# An antibody Fv against a DUF7167 protein

A lysine at the very start of the target's chain holds a positive charge beside a largely hydrophobic strand surface. The target is a DUF7167 domain-containing protein from unclassified Markadamsvirinae. Structures and outcomes here are all computed, and nothing has been measured.

Target sequence: MKKMFVIVSNGFAYADRAVDLDITEKEFKALPTKEQEERVRDAAAEYMDIWVETDGPTVLVYVSLGLVGCDQCTETDYTPAQWEKLYPEEREEHIIEKAWDCVDYFEVAAINEAALKNEHRGIH

Starting Fv: VH: EVQLVESGGGLVQPGGSLRLSCAASGFNFVYFSMSWVRQAPGKGLEWVSLIDVDGETDYADSVKGRFIISRDNSKNTLYLQMNSLRAEDTAVYYCARITFNGKFNVWGQGTTVTVSS VL: DIQLTQSPSFLSASVGDRVTITCRASQGIGDLLAWYQQKPGKAPKLLIYGASSLQSGVPSRFSGSGSGTEFKLTISSLQPEDFATYYCQQSYDDDPLTFGQGTRLEIK

Here is the predicted structure of the unmutated complex.
């Protein structure tokens, strides 16, 4: 019986996460496509740890998938001074946008999580 | 850049065999189901076969027992072994990446198989 | 097997026209319907998935609608590069996956 997983990557190949959706393929396929996409995005988001650093010349958004030393970051268009002038909801909108720019994610159906390991892709 | 490149097509006699290959690059091959889709000259698209991430396979009735899909994840390569070829197998064969929702979002350029006396 | 029937099979239209192509399924398939564009000598290109979701990089003049057994692809204002053959494809039943017979769209 196949189960649904979400693969989440922030650009560090060995830091990829396989998130168990705790639902069978058959049950998931019965959902409308937009609901499927929402569940996939929500599962990916659960593993994203997001924060901001404002102590440099521009404001940076960081994303971790929980693996030490594998934090991805991206630059906003704002200096710290400009950032402080934004409304809180504007800052949040930019943080979310930049965080998702660092992440690739997609759903996959597999019998178990072991089938998703790349034991043969030549990474040594 | 995500890319699929087919090879191995050619001219073969009825009853003969060919092996098609599809080299994948630009994405982590192991996470994706892969498929062959064919198109006879002047005709529409016909799904041929699929292999999923668990290595489970499915085939169109027209090719069951004659065609074998396989994958080598260490080489990022998809294969189609075609045996007992018939004139109606004449087509362009496309390698395609298929997502969970059954969409073919990456295609190769195709390789041509001609089965003729 | 799920049969997909496209109508019309052939359509002649002018640049700037609004065009609608219909795909009918032999049974209910929810929203598990995709649309592809194919130009001569080229591989198909995905336009629409999940009946109405636009694939990344596809111009917004393309849209999809429908659910169950009747689906439509609409091009709101034809461009010269849109003259091609269009296929629908269902993924509700993956043994086998099936395509419609195609709709060829040509310049008037």
């Amino acid at each position: 019986m196949k189960k649904m997983f979400v693969i989440v990557s922030n650009g560090f190949a060995y830091a990829d996460r396989a998130v168990d959706l705790d639902i069978t393929e058959k049950e998931f396929k019965a959902l409308p496509t937009k609901e499927q996409e929402e569940r996939v995005r929500d599962a990916a988001a659960e593993y994203m740890d997001i924060w901001v650093e404002t102590d440099g010349p521009t404001v940076l958004v960081y994303v971790s998938l929980g693996l030490v030393g594998c934090d991805q970051c991206t630059e906003t268009d704002y200096t710290p001074a400009q950032w402080e002038k934004l409304y809180p909801e504007e800052r949040e909108e930019h943080i979310i946008e930049k965080a998702w720019d660092c992440v690739d994610y997609f759903e996959v159906a597999a019998i178990n999580e072991a089938a998703l390991k790349n034991e043969h892709r030549g990474i040594h | 850049e995500v890319q699929l490149v087919e090879s191995g097509g050619g001219l073969v006699q009825p009853g003969g065999s060919l092996r098609l290959s599809c080299a994948a690059s630009g994405f982590n091959f192991v996470y994706f189901s892969m498929s062959w889709v064919r198109q006879a000259p002047g005709k529409g698209l016909e799904w041929v076969s699929l292999i999923d991430v668990d290595g489970e396979t499915d085939y169109a009735d027209s090719v069951k027992g004659r065609f074998i899909i396989s994958r080598d994840n260490s080489k990022n390569t998809l294969y189609l072994q075609m045996n007992s070829l018939r004139a109606e197998d004449t087509a362009v064969y496309y390698c395609a990446r298929i997502t969970f929702n059954g969409k073919f979002n990456v295609w190769g350029q195709g390789t041509t198989v001609t089965v003729s006396s | 097997d799920i049969q997909l029937t496209q109508s019309p099979s052939f359509l002649s239209a002018s640049v700037g026209d609004r065009v609608t192509i219909t795909c009918r399924a032999s049974q209910g398939i929810g929203d598990l319907l995709a649309w592809y564009q194919q130009k001569p000598g080229k591989a198909p290109k995905l336009l629409i998935y999940g009946a109405s979701s636009l694939q990344s990089g596809v111009p917004s003049r393309f849209s999809g609608s429908g659910s169950g057994t009747e689906f439509k692809l609409t091009i709101s204002s034809l461009q010269p590069e849109d003259f091609a053959t269009y296929y629908c494809q269902q993924s509700y039943d993956d043994d086998p996956l099936t395509f419609g017979q195609g709709t060829r769209l040509e310049i008037k």

Binder residues carry H: or L: for the heavy or light chain, and target residues have no prefix. Numbering is sequential along each chain. The lysine is K2, initially paired with H:D52. The heavy loops cover the strand residues from F106 to A110, while the light chain meets K29, T33 and E37. Each mutant is compared with the working design, the best one so far.

## The strand face and neighboring helices

H:V30R/H:T99R replaces residues in CDR-H1 and CDR-H3 that have no persistent target contact. With this pair, the predicted association improves, and both substitutions enter the working design. H:R30 hydrogen-bonds to the K117 backbone and rests against N118, while H:R99 lies against F106 and forms a salt bridge with E107. The long side chains probably help by reaching unused partners, though their contributions cannot be separated.

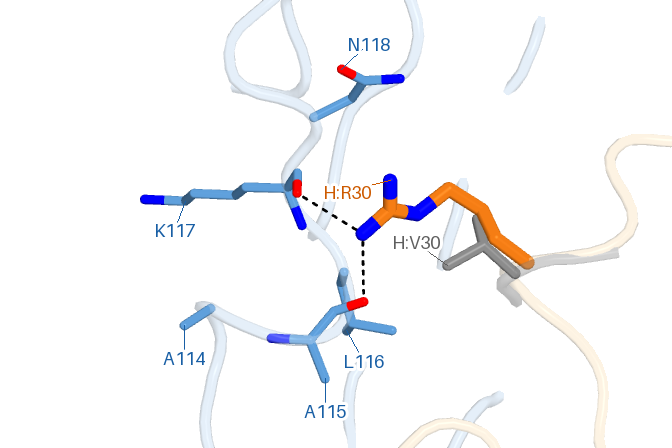
H:V30R beside target residues A114 to N118, with the old side chain gray, the new one orange and the target blue. Dashes in these pictures mark polar contacts in a single prediction; a bond that most other predictions lack is treated as absent in the text.

L:D31N removes the charge from a CDR-L1 residue that hydrogen-bonds to both the side chain and backbone of T33. The variant is predicted to be the weaker binder and is dropped. Asparagine keeps only the side-chain bond, and other contacts disappear, including the H:N101 bond to Q36. A carboxylate has two accepting oxygens, which may suit T33 better than an amide does.

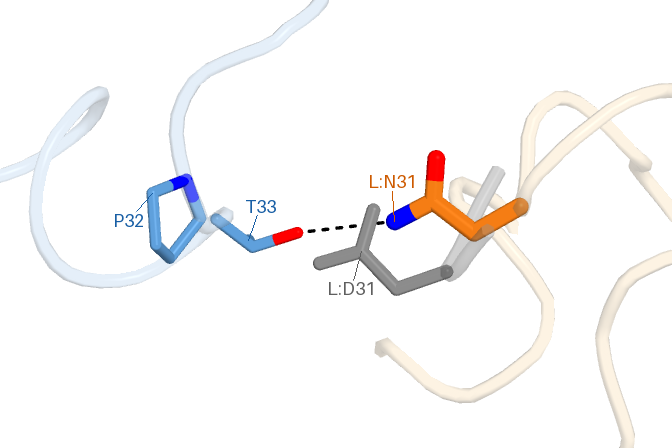
L:D31N beside P32 and T33.

H:F100V shrinks a CDR-H3 residue that sits in a pocket formed by M4, E25, F28, K29, E107 and A109. The change seems to help predicted binding and is kept. Valine gives up E25 and A109 but adds V108. H:D54 and H:E56 gain salt bridges to K2, although contacts with F106, Q36 and K29 are lost elsewhere. A compact hydrophobic group may let the neighboring loop settle more favorably.

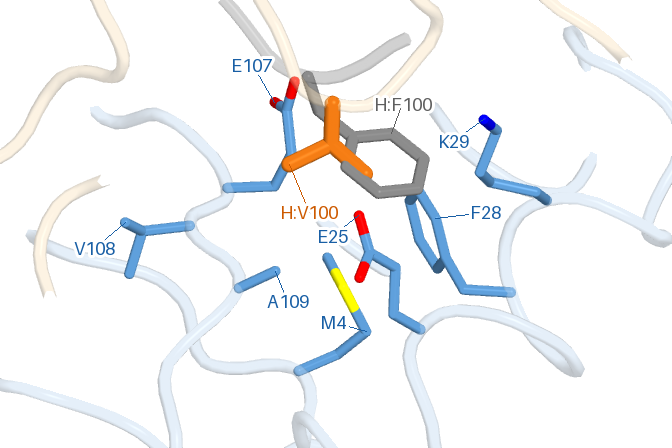
H:F100V among M4, E25, F28, K29 and E107 to A109.

L:G30N adds a side chain at a CDR-L1 position with no lasting target contact. Modelled engagement is comparable, so the working design stays as it is. Asparagine also finds no partner, and a new contact between H:Y31 and I123 brings no evident benefit.

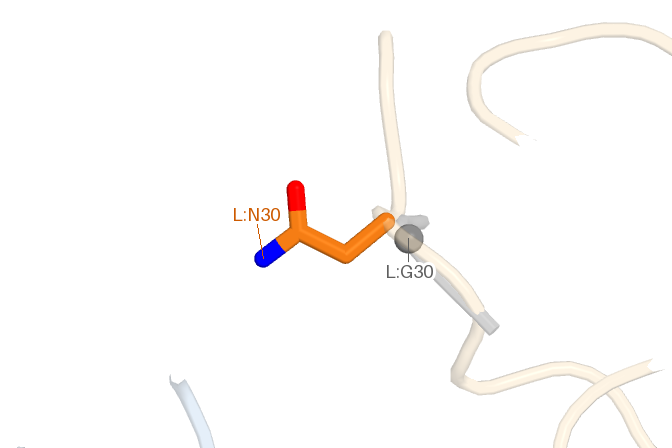
L:G30N, with no target residue close enough to draw.

## Around K2, K34 and the pocket

H:D54Y replaces a CDR-H2 aspartate that pairs with K2, lies against A110 and I111, and hydrogen-bonds to the I111 backbone. With tyrosine, the predicted association deteriorates sharply, and the mutant is discarded. The model cannot place the binder reliably, so new contacts are unknown. Plausibly, the ring both removes a useful charge and crowds the site.

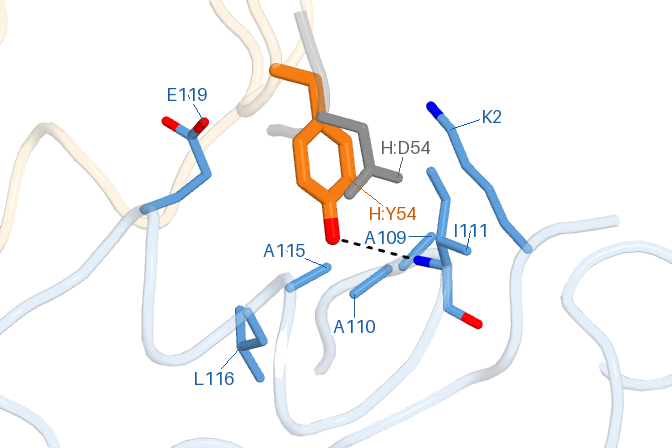
H:D54Y near K2 and A109 to I111.

L:S52D puts an acid in CDR-L2, where serine only grazes K34. This variant is predicted to be neither stronger nor weaker and is not adopted. Aspartate forms a salt bridge with K34, while L:D31 loses its packing against T33. Peripheral salt bridges often yield little because water already solvates both charges well.

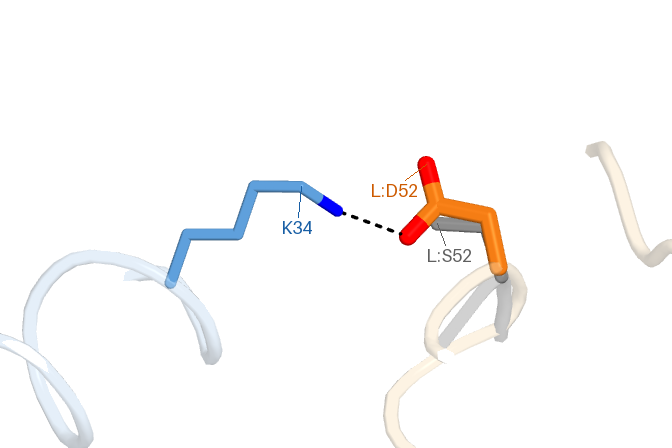
L:S52D beside K34.

H:Y31S/H:D54N removes a CDR-H1 ring that covers I7, F106 and L116 and hydrogen-bonds to D16. It also neutralizes the aspartate serving K2 and I111. The change seems to hurt predicted binding badly and is rejected. No dependable binding arrangement emerges. Lost hydrophobic cover, lost charge or both could be responsible.

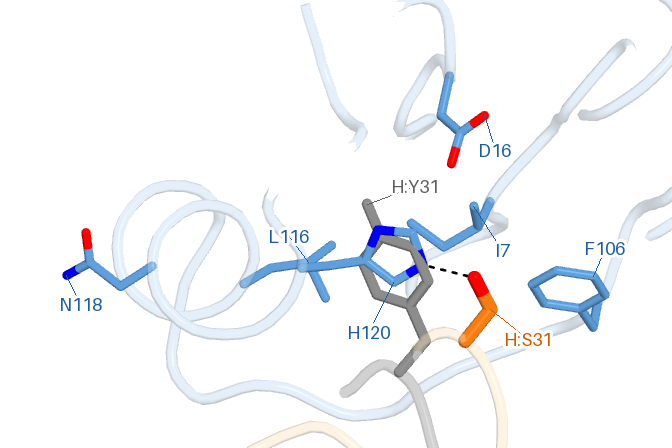
H:Y31S near I7, D16, F106 and L116.

H:V100E charges the residue nestled against M4, F28, K29, E107 and V108. Modelled engagement is greatly reduced, and valine stays. Glutamate loses F28 and K29 and comes close to the like-charged E25, while the H:D54 and H:E56 bridges to K2 disappear. Burying an acid beside another acid is the likely cost.

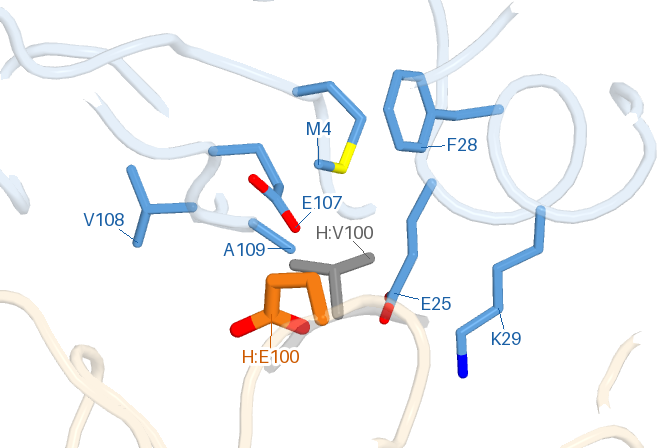
H:V100E among M4, E25, F28, K29 and E107.

## The CDR-H2 patch and adjoining strands

H:D52W/H:D54E/L:D94G alters two partners of K2, including the one that holds A110 and I111, and removes a CDR-L3 acid lying near E25. With these substitutions, the predicted association deteriorates severely, and none is retained. Tryptophan lies against K2 and E25 but cannot form a salt bridge. Glutamate keeps the K2 bridge but loses A110 and I111, and glycine merely brushes K29. Disruption of CDR-H2 probably outweighs any relief of repulsion and the new heavy-chain contacts with H120.

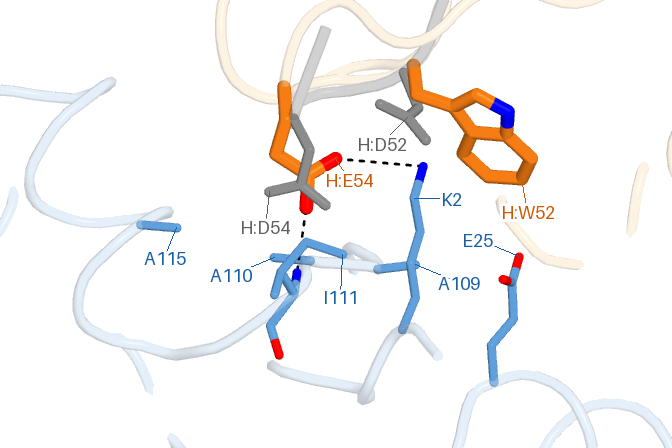
H:D52W and H:D54E near K2, E25, A110 and I111.

H:V53F/H:R99H/L:L32Q changes a CDR-H2 valine resting on V108 and A110, the arginine paired with E107, and a CDR-L1 leucine that skims K29. The variant is predicted to bind more weakly and is set aside. Phenylalanine additionally reaches A109, L116 and H120, histidine hydrogen-bonds to E107, and glutamine bonds to T33. However, H:D54 loses its packing on A110 and I111, and H:V100 loses F28. The new contacts may come at the expense of better ones, though no single substitution can be blamed.

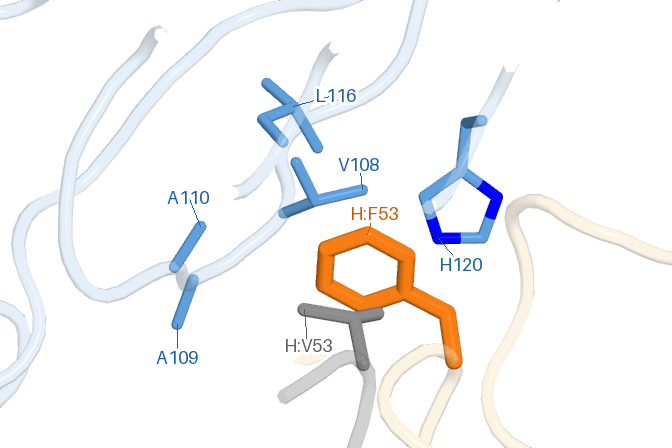
H:V53F against V108 to A110, L116 and H120.

H:D54S puts a small, neutral residue in place of the aspartate that engages K2, A110 and I111. The change seems to hurt predicted binding and is not kept. Serine holds no stable contact, and H:E56 also loses K2. Since serine is unlikely to crowd anything, this suggests that aspartate contributes through its own interactions.

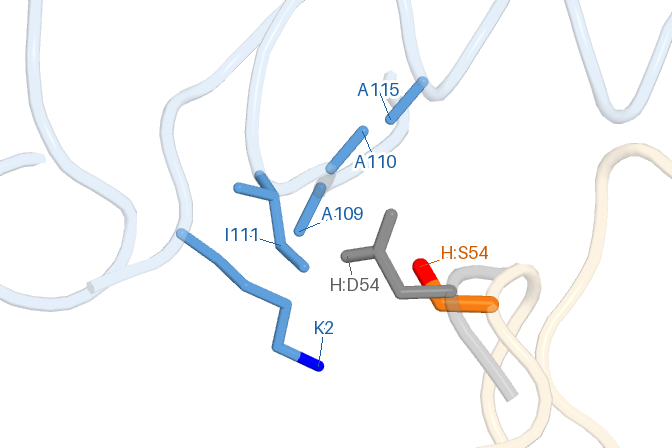
H:D54S near K2, A110 and I111.

H:Y31R/L:L32F/L:S53A replaces the tyrosine contacting I7, D16, F106 and L116, the leucine skimming K29, and a CDR-L2 serine faintly touching T33 and E37. Modelled engagement is reduced, so the working design is unchanged. Arginine keeps I7 and F106 and forms a salt bridge with D16, but trades packing on L116 for a backbone hydrogen bond. Phenylalanine makes only glancing contacts, alanine has no steady ones, and L:S91 loses its bond to K29. Poorer hydrophobic cover at H:31 is one possible cause.

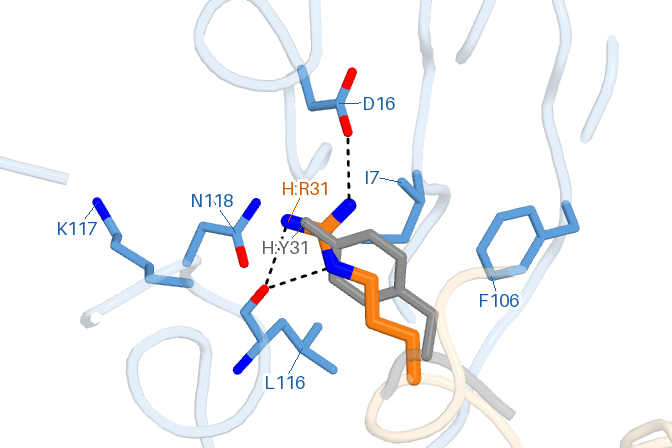
H:Y31R near I7, D16, F106 and L116.

## The light-chain rim and CDR-H3

H:K103R/L:G30N/L:L32G changes a CDR-H3 lysine and a CDR-L1 glycine, both without steady contacts, along with the leucine at the edge of K29. With this combination, the predicted association improves, and all three substitutions join the working design. H:R103 only brushes E107, neither light-chain residue engages the target, and the L:S91 bond to K29 is lost. These contacts do not explain the gain. L:G30N alone made no clear difference earlier, but the individual effects here are unresolved.

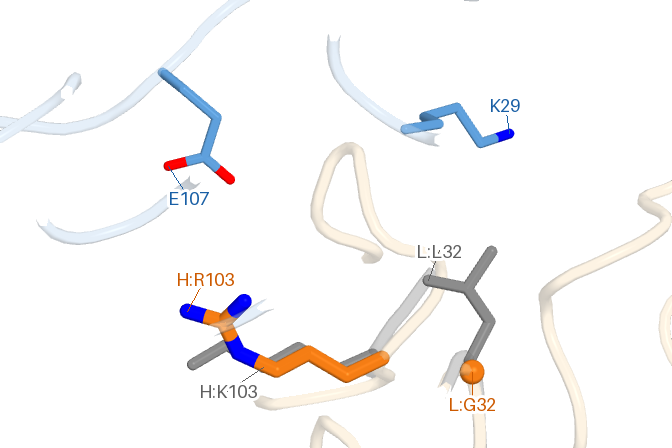
L:L32G and H:K103R with K29 and E107.

L:S52D is now made in this background, where serine still just reaches K34. The variant is predicted to bind about as well and is not adopted. The K34 salt bridge forms again, joined by a hydrogen bond from L:S53. Even together, these polar contacts appear to offer little net gain.

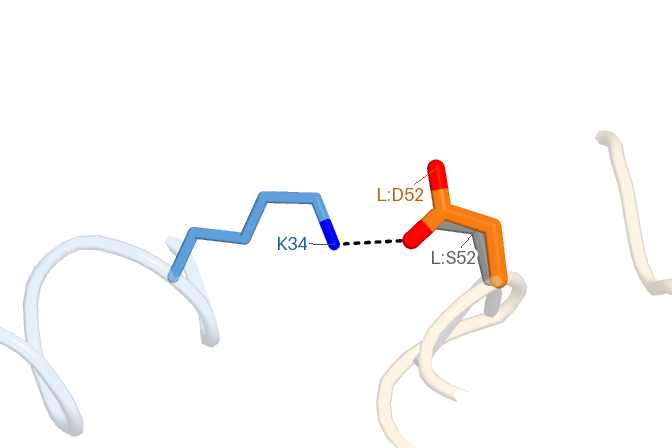
L:S52D with K34 in the updated background.

L:S52D/L:P96A combines the same replacement near K34 with removal of a CDR-L3 proline that has no regular target contact. The change seems to do little to predicted binding, and neither substitution is kept. Both interactions with K34 return, and alanine stays clear of the target. H:R30 gains a bond to the K117 backbone, while L:D94 approaches the like-charged E25. These effects may be small or may offset each other.

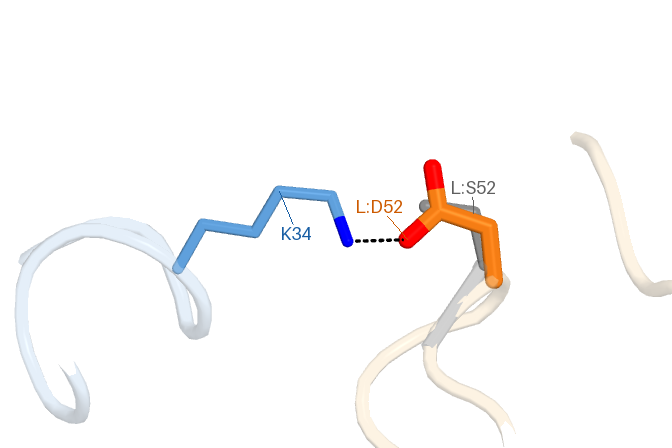
L:S52D and K34 in the L:S52D/L:P96A mutant.

H:V100W greatly enlarges the residue packed against M4, F28, K29, E107 and V108. Modelled engagement falls steeply, and valine is retained. Tryptophan loses V108 but reaches E25, Q36 and A109, hydrogen-bonding to E25. The heavy-chain arginines also gain contacts, yet the salt bridges from H:D54 to K2 and L:D94 to K29 break. As with phenylalanine, a large ring may keep the surrounding loops from seating well.

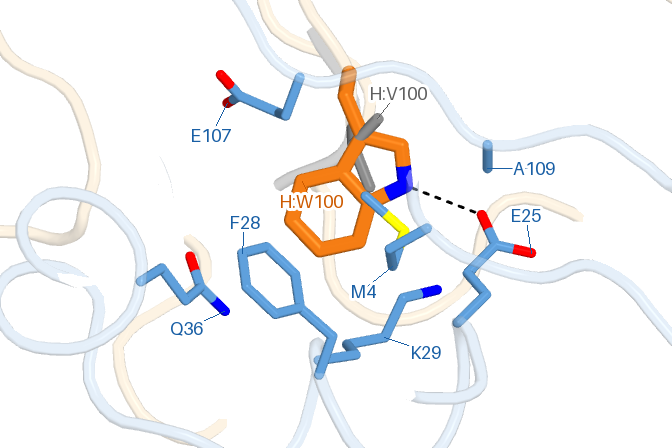
H:V100W among M4, E25, F28, K29, Q36, E107 and A109.

## What the target wants from a binder

The best design carries H:V30R/H:T99R/H:F100V/H:K103R/L:G30N/L:L32G. It is predicted to bind far better than the starting Fv, with moderate confidence in the modelled interface.

Best design: VH: EVQLVESGGGLVQPGGSLRLSCAASGFNFRYFSMSWVRQAPGKGLEWVSLIDVDGETDYADSVKGRFIISRDNSKNTLYLQMNSLRAEDTAVYYCARIRVNGRFNVWGQGTTVTVSS VL: DIQLTQSPSFLSASVGDRVTITCRASQGINDGLAWYQQKPGKAPKLLIYGASSLQSGVPSRFSGSGSGTEFKLTISSLQPEDFATYYCQQSYDDDPLTFGQGTRLEIK

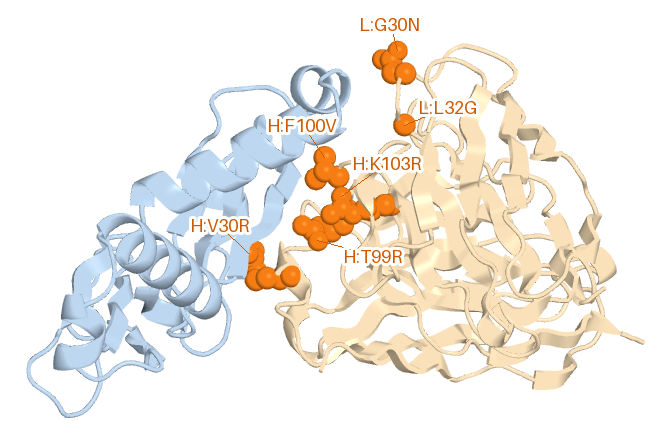
The whole complex, with the target pale blue, the binder pale orange and side chains that differ from the start as orange spheres.

The predictions favor a compact hydrophobic residue at H:100, facing M4, F28 and V108. Valine outperforms both aromatic rings and glutamate. They also favor acids at H:52, H:54 and H:56 around K2, especially aspartate at H:54, which also holds the I111 backbone. At L:31, aspartate suits T33 better than asparagine does.

On the strand face, the best model keeps H:Y31 and H:F32 over F106, and H:V53 against V108 and A110. H:R99 pairs with E107, while H:R30 now reaches the backbone of A115 and L116. The evidence for these positions comes from contacts or combined substitutions, so it is less direct. L:Y49 against T33 and E37, and L:D94 paired with K29, complete the interface.

The predictions argue against bulk or negative charge in the H:100 pocket and against replacing H:D54. They show no clear reward for a salt bridge to K34, or for added contacts that displace those around K2 and the pocket.